# Nanobody variants against a glutathione transferase

The target is glutathione transferase from *Mesorhabditis belari*.

Target sequence: MPNYKFTYFAVRGKGEFIRQLFALAEVEFEDDRFSLGPSGRASTLDRAKWGELKKTTHFGQLPVLKFDGKQLAQANAIAKFLGAEFGFNGSNAYEAALIDSIGIAYDDLFKACRPFYLSWHGVSEESMDDAYKTSVEPGRDKFFPAISKFLGNSKSGFIVGEKISWIDLLVADHCETFIRYNAHYLDKYPEVKAHMEKVHSIPAIKKWIQTRPDTEI

Starting nanobody, numbered sequentially rather than by an antibody scheme: QVQLQESGGGLVQPGGSLRLSCAASGGTISFGIMSWVRQAPGEGREWVSSIIVIKGETFYADSVKGRFTIARDNVKNTLYLLMDSLKSDDTAVYYCAKLDVIGVDSVTDHWGQGTQVTVSS

The predicted pose of the binder on its target:
């Protein structure tokens, strides 16, 4: 088994579902959390340390995965790679492609949430409440009807196929972030809420959540 | 794209004071996070101070707390670092930087050319 080092900011963001993939697989890894400083936000990011770290990365960005002298960047690519290695990337080529497609669709939602993330960092004049209403809720309502349909047709309770995949971890973590912010986030999508609860009740995931650093996002 | 130019460096005796300026052009510093970073001879870069421009909230490295003050003038599009009680350890090239946050985990940065500060008797 390679010695995996996963480097991401000290937030959940687009890194937590990958940490959970390691936990689900019961594979040890170095969880390298790059600090945002005392505020836990970009305002106290050590620019010198960040400047040096990004020079070592393929695209000047996090997350990155290092193993066996190799580097892999881009969160969805890392998840697909580890998912295939650990058996959490669907059971055939169609399921793997479907998982990929949902991951790409999720990136549209992640981008739609940018005003909320900027408000959380404290770098926007828009309040988090306003950004939630004007940006997060419309993005939610574009993405989750399709997820509800996948779950409604699912016998396993997972989004694709008979077995959990990395897309379940990604969607469930996203939902945790926004339910923490607004308890009514998923009122229109009860199947999605049930899915999040199912995923987070898996023993390996539950143990990880109970022992990980606690962050707002 | 914003361009940053530092000035106000020079030679000063221990215990002295300097004010550094960072003039911005081709973009504004009225948004984002502005920072000062320094590099001593033969060393890596060290973060000194930051300000969240829209809110005016300031942050300092422990090595400079109580001695340095970060400030900005949005009308002049200029960032300042007021340095008091200077020590030989403060000798470095001082860089101004702007961090643009574009997501939860996405940032871009812009750096100036630097200005030399030398503290010696």
């Amino acid at each position: 088994m390679p010695n995996y080092k996963f480097t991401y900011f000290a937030v959940r963001g687009k890194g937590e579902f990958i940490r959970q993939l390691f936990a689900l697989a019961e594979v040890e890894f170095e969880d390298d959390r790059f600090s945002l400083g005392p505020s836990g936000r970009a305002s106290t990011l050590d620019r010198a340390k960040w400047g040096e770290l990004k020079k070592t990365t393929h695209f000047g960005q996090l997350p990155v995965l290092k193993f066996d002298g190799k580097q892999l960047a881009q969160a969805n690519a890392i998840a697909k790679f580890l998912g295939a290695e650990f058996g959490f990337n669907g059971s055939n080529a169609y399921e793997a492609a479907l998982i990929d497609s949902i991951g790409i669709a999720y990136d549209d939602l992640f981008k739609a949430c940018r005003p909320f993330y900027l408000s959380w960092h404290g770098v926007s004049e828009e309040s988090m409440d306003d950004a939630y209403k004007t940006s997060v809720e419309p993005g939610r309502d574009k993405f989750f009807p399709a997820i509800s349909k996948f779950l409604g047709n699912s016998k396993s309770g997972f989004i694709v196929g008979e077995k959990i995949s990395w897309i379940d971890l990604l969607v469930a973590d996203h939902c945790e972030t926004f339910i923490r912010y607004n308890a009514h986030y998923l009122d229109k999508y009860p199947e999605v809420k049930a899915h999040m609860e199912k995923v987070h009740s898996i023993p390996a995931i539950k143990k990880w959540i109970q022992t990980r650093p606690d962050t707002e996002i | 794209q914003v361009q940053l130019q530092e000035s106000g460096g020079g030679l000063v005796q221990p215990g002295g004071s300097l004010r550094l300026s960072c003039a911005a052009s081709g973009g504004t510093i009225s948004f984002g996070i502005m920072s000062w970073v320094r590099q001593a001879p033969g060393e890596g870069r060290e973060w000194v101070s930051s300000i969240i421009v829209i809110k005016g909230e300031t942050f300092y490295a422990d090595s400079v707390k109580g001695r340095f003050t970060i400030a900005r003038d949005n009308v002049k599009n200029t960032l300042y670092l007021l340095m008091d009680s200077l020590k030989s350890d403060d000798t470095a090239v001082y860089y101004c930087a702007k961090l643009d946050v574009i997501g939860v985990d996405s940032v871009t940065d812009h750096w100036g050319q630097g200005t030399q500060v030398t503290v010696s008797s």

All structures and binding effects described here are computed, not measured.

## Candidate 1

Q: What happens when the nanobody's CDR3 takes two mutations, valine 104 to phenylalanine and aspartate 109 to glutamate?

A: The candidate underperforms the starting design in silico. Both side chains grow, but neither design is placed reliably on the target, so contacts cannot explain why.

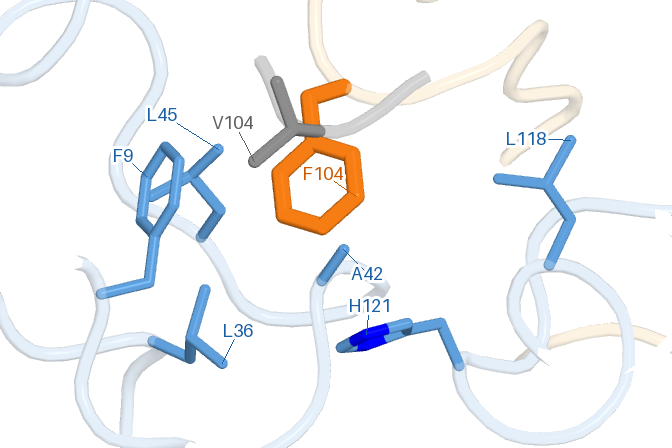
Valine 104 (gray) to phenylalanine (orange), with the old binder overlaid on the new pose and target residues, including Phe9, Leu45 and His121, in blue. Only one of the repeated predictions is pictured each time, with dashes for its possible hydrogen bonds; the text goes by what most predictions agree on, which may be fewer bonds.

## Candidate 2

Q: How does isoleucine 54 to threonine, in CDR2, compare with the start?

A: It is disfavored by the calculation. Threonine is smaller and more polar, but the binding geometry is too uncertain to say what it changes.

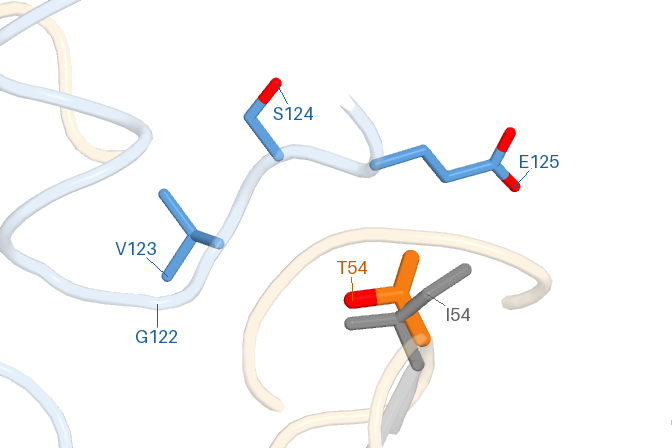
Isoleucine 54 to threonine, beside target residues Gly122 through Glu125.

## Candidate 3

Q: What about phenylalanine 59 to histidine in CDR2, with leucine 99 to aspartate in CDR3?

A: Predicted affinity falls, and the start remains the incumbent. Two hydrophobic side chains give way to polar ones, but without a dependable complex the cause stays open.

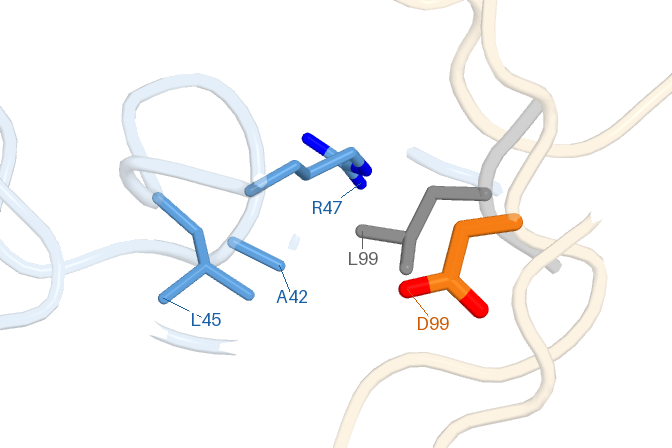
Leucine 99 to aspartate, with the target's Ala42, Leu45 and Arg47.

## Candidate 4

Q: What does isoleucine 52 to asparagine do in CDR2?

A: The modelled interface improves greatly, making this the incumbent. The nanobody now adopts a well-defined position, with Asn52 hydrogen-bonding to the target's Ser43 and to its backbone at Gly122. Unlike isoleucine's hydrocarbon, an amide can donate and accept hydrogen bonds, and bridging two target loops probably anchors CDR2.

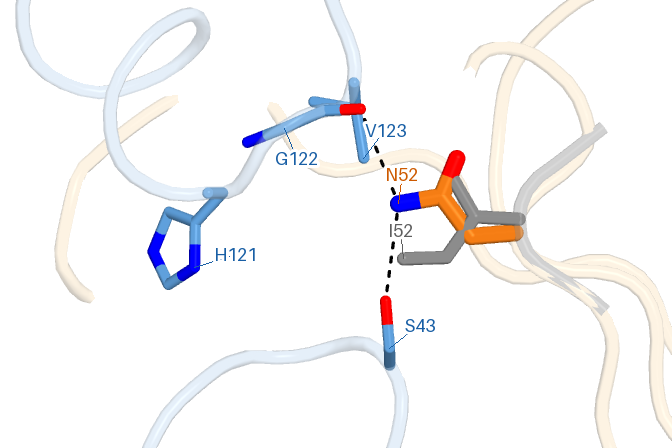
Isoleucine 52 to asparagine, with the target's Ser43, Gly122 and Val123.

## Candidate 5

Q: How does the incumbent respond to isoleucine 102 to glutamate in CDR3?

A: Predicted binding is essentially unchanged, and the mutation is not kept. Both residues make a backbone hydrogen bond to the target's Arg114, which may be why the side chain matters little here.

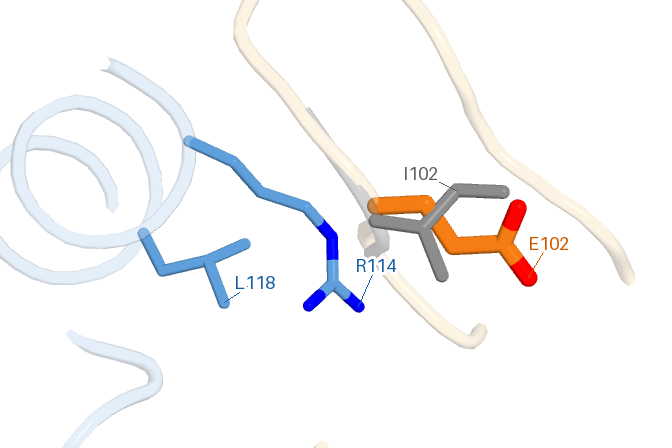
Isoleucine 102 to glutamate, near the target's Arg114 and Leu118.

## Candidate 6

Q: What follows from valine 104 to phenylalanine plus serine 106 to glutamate, both in CDR3?

A: The calculation strongly disfavors the pair. In the incumbent, Val104 rests against the target's Phe110, Tyr117 and Ile217 and makes a backbone hydrogen bond to its His121, while binder Ser106 has no lasting partner. The candidate cannot be positioned reliably. A ring may overcrowd the valine's site, though the added charge could also contribute.

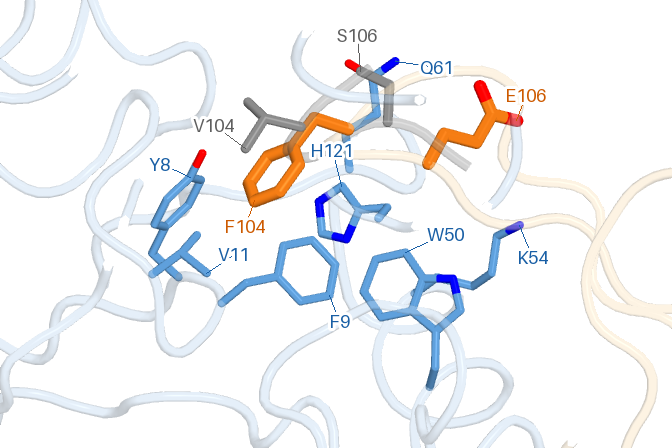
Valine 104 to phenylalanine and serine 106 to glutamate, with target residues including Tyr8, Phe9, Trp50 and His121.

## Candidate 7

Q: What is the effect of aspartate 109 to methionine in CDR3?

A: Predicted affinity falls sharply. Asp109 forms salt bridges with the target's Arg47 and Lys54, which neutral methionine cannot do, and the candidate has no settled binding mode. This charge pairing appears to be an important anchor.

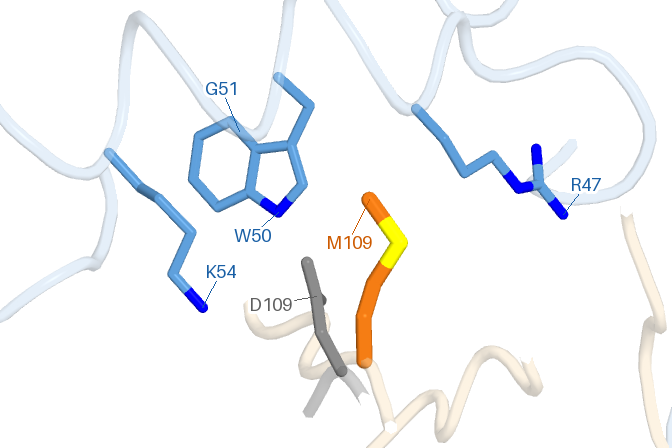
Aspartate 109 to methionine, with the target's Arg47, Trp50 and Lys54.

## Candidate 8

Q: How does CDR3 fare with glycine 103 to glutamate and valine 104 to phenylalanine?

A: The candidate underperforms badly in silico. Gly103 only grazes the target's Arg114, Tyr117, Leu118 and His121, whereas Val104 sits among hydrophobic side chains. With both replaced, the nanobody's placement becomes uncertain. Phe104 is a suspect, having also appeared in candidates 1 and 6, but it is never tested alone.

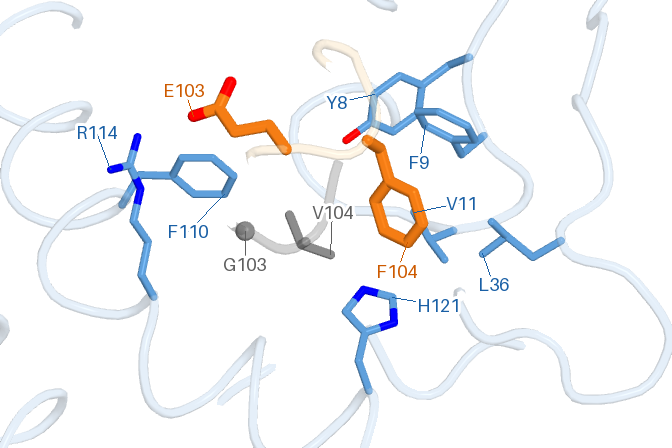
Glycine 103 to glutamate and valine 104 to phenylalanine, overlaid on the earlier design's pose, with target residues including Phe110, Arg114 and His121.

## Candidate 9

Q: What comes of phenylalanine 31 to histidine in CDR1, with glycine 103 to methionine in CDR3?

A: This candidate far outperforms the incumbent in silico and replaces it. Position 31 makes no consistent contact before or after. Where glycine hardly reached the target, Met103 lies against its helix at Phe110, Lys111, Arg114 and Tyr117. A flexible, nonpolar side chain suits those rings and the aliphatic stems of the basic residues. That packing could explain the gain, although neither mutation is isolated.

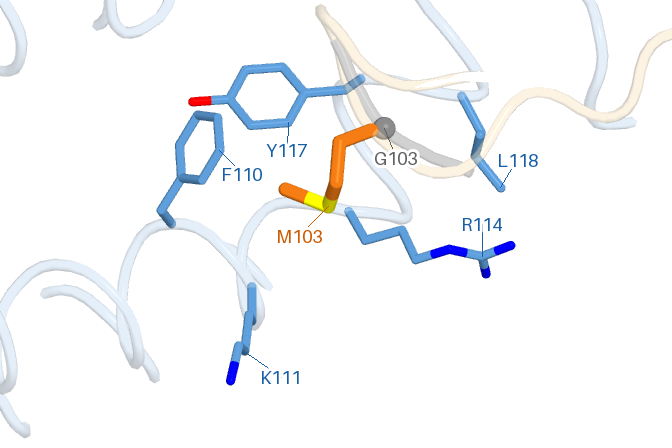
Glycine 103 to methionine, with the target's Phe110, Lys111, Arg114 and Tyr117.

## Candidate 10

Q: What about isoleucine 54 to glutamine in CDR2, with isoleucine 102 to valine in CDR3?

A: The modelled interface deteriorates severely. Ile54 had packed against the target's Val123 and Glu125, and Ile102 made the backbone bond to its Arg114, but now no trustworthy arrangement emerges. Since position 102 tolerated glutamate, lost hydrophobic packing at 54 is a plausible, unproven cause.

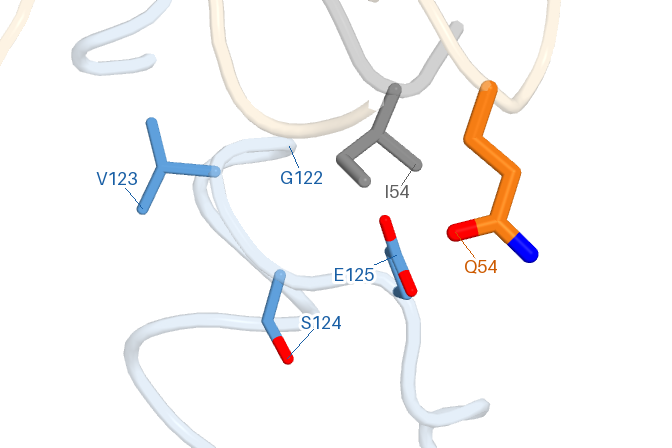
Isoleucine 54 to glutamine, beside target residues Gly122 through Glu125.

## Candidate 11

Q: What does asparagine 52 to isoleucine, restoring the original CDR2 residue, do now?

A: It is predicted to impair binding greatly. Ile52 touches the target's Ser43 and Val123, and binder Ile33 gains contact with target Ala42, but the asparagine's hydrogen bonds are gone. As candidate 4 suggests, packing seems a poor substitute for that polar bridge.

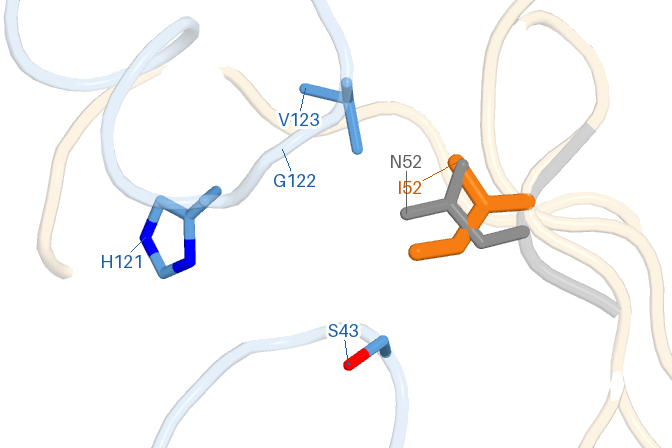
Asparagine 52 to isoleucine, with the target's Ser43, Gly122 and Val123.

## Candidate 12

Q: How do isoleucine 54 to leucine in CDR2 and valine 107 to phenylalanine in CDR3 fare together?

A: Predicted affinity rises, and both are carried forward. Leu54 keeps the target's Val123 and Glu125 as partners and adds Ser124. Val107 touched the target's Trp50, whereas Phe107 meets its Phe9, Leu45 and His121, surroundings well suited to an aromatic ring. Binder Ile33 also picks up target Ala42. Either mutation, or both, may be responsible.

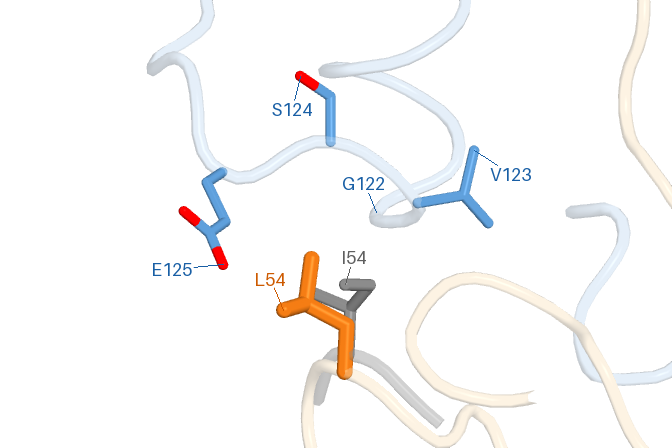
Isoleucine 54 to leucine, beside target residues Gly122 through Glu125.

## Candidate 13

Q: What if CDR2 takes leucine 54 to asparagine and phenylalanine 59 to leucine?

A: The pair is heavily disfavored by the calculation. Asn54 retains only the target's Val123, while Leu59 touches its Ser43 and Thr44 as phenylalanine did. Binder Phe107 gains target Leu36, but Asn52 loses its hydrogen bond to target Ser43. A looser CDR2 may account for the drop, though the mutations' shares are unknown.

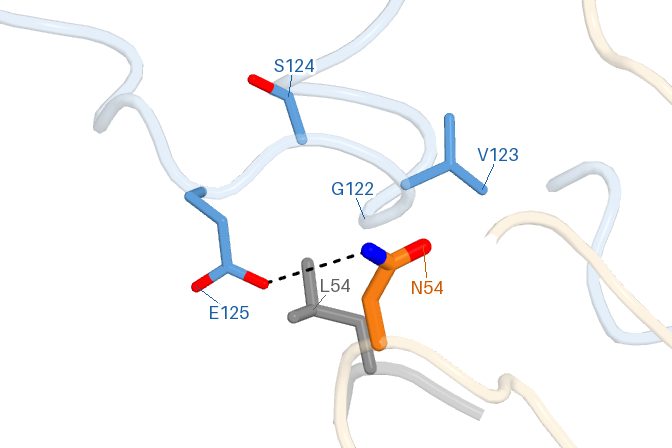
Leucine 54 to asparagine, beside target residues Gly122 through Glu125.

## Candidate 14

Q: What results from serine 35 to glutamine in CDR1?

A: It underperforms in silico. Ser35 hydrogen-bonds to the target's Arg47; Gln35 merely leans on that arginine and bonds instead to the target backbone at Ser43 and Leu45. Binder Ser50 gains a bond to the backbone of target Ser43, and binder Phe59 reaches target Ser39. These additions apparently fail to offset the lost bond or the extra bulk.

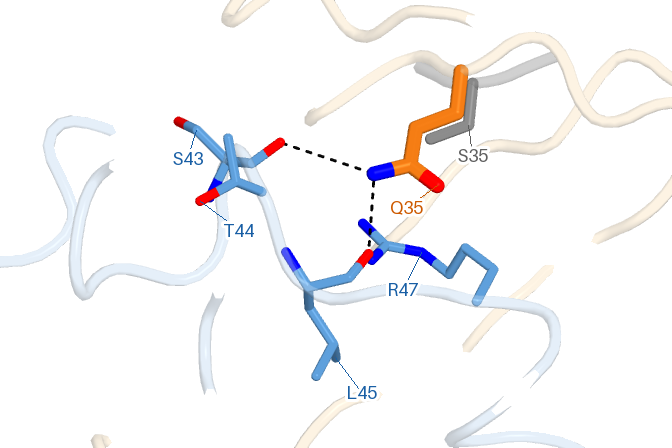
Serine 35 to glutamine, with the target's Ser43, Leu45 and Arg47.

## Candidate 15

Q: And serine 35 to phenylalanine in CDR1, with leucine 54 to isoleucine in CDR2?

A: The modelled interface deteriorates. Phe35 contacts the target's Arg47 without the hydrogen bond, and Ile54 gives up target Ser124. Both losses may matter, even though binder Trp47 gains target Thr44 and the extra Ser50 and Phe59 contacts of candidate 14 reappear.

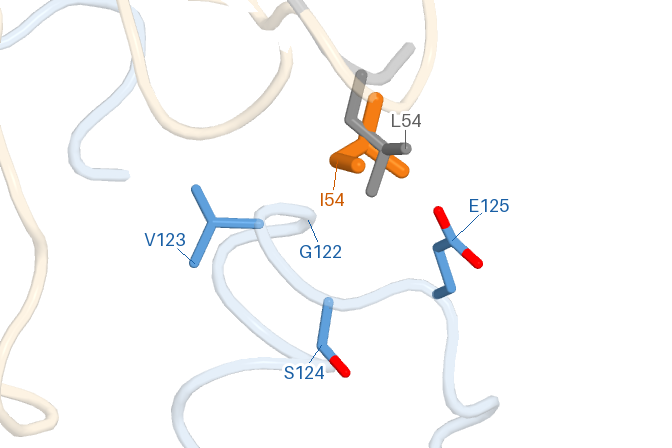
Leucine 54 to isoleucine, beside target residues Gly122 through Glu125.

## Candidate 16

Q: What does lysine 98 to tyrosine do in CDR3?

A: The calculation finds little difference, so the incumbent stays. The backbone hydrogen bond to the target's Arg47 persists, which may explain the tolerance. Binder Ile33 loses contact with target Val123 at no evident net cost.

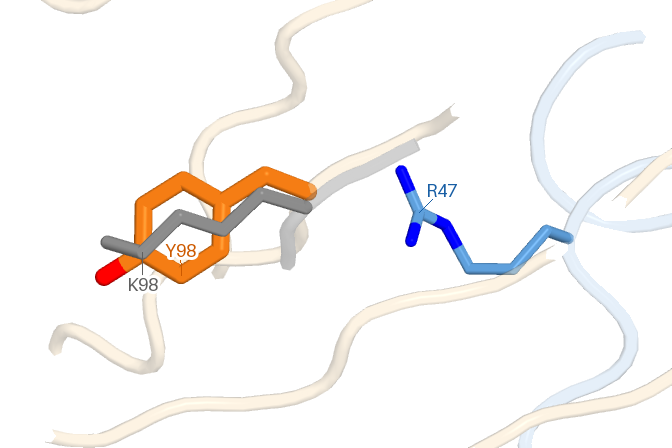
Lysine 98 to tyrosine, with the target's Arg47.

## The final design

Candidate 12 is the best overall and far outperforms the start in silico. It carries phenylalanine 31 to histidine, isoleucine 52 to asparagine, isoleucine 54 to leucine, glycine 103 to methionine and valine 107 to phenylalanine.

Final sequence: QVQLQESGGGLVQPGGSLRLSCAASGGTISHGIMSWVRQAPGEGREWVSSINVLKGETFYADSVKGRFTIARDNVKNTLYLLMDSLKSDDTAVYYCAKLDVIMVDSFTDHWGQGTQVTVSS

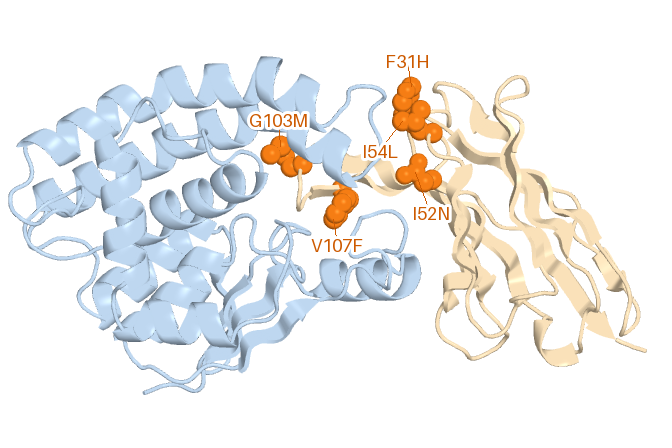
The final complex, with the target pale blue, the binder pale orange and side chains that differ from the start as orange spheres.

## What the predictions favor

The clearest preferences, each tested by a single mutation, are polar. The predictions favor asparagine at binder position 52 to bridge the target's Ser43 and Gly122, aspartate at 109 to pair with its Arg47 and Lys54, and a small serine at 35 to hydrogen-bond to that same arginine.

Paired mutations suggest nonpolar packing around these anchors: leucine at 54 on the target loop from Val123 to Glu125, methionine at 103 and a compact valine at 104 against its Phe110 and Tyr117, and phenylalanine at 107 by its Phe9, Leu45 and His121. Binder positions 98 and 102 make backbone bonds, and each tolerates a very different side chain.

The predictions argue against hydrophobic replacements for the polar anchors, bulk at 35, polar residues at 54 and, less certainly, phenylalanine at 104. Additional contacts alone do not ensure better predicted binding, particularly when an existing hydrogen bond is given up.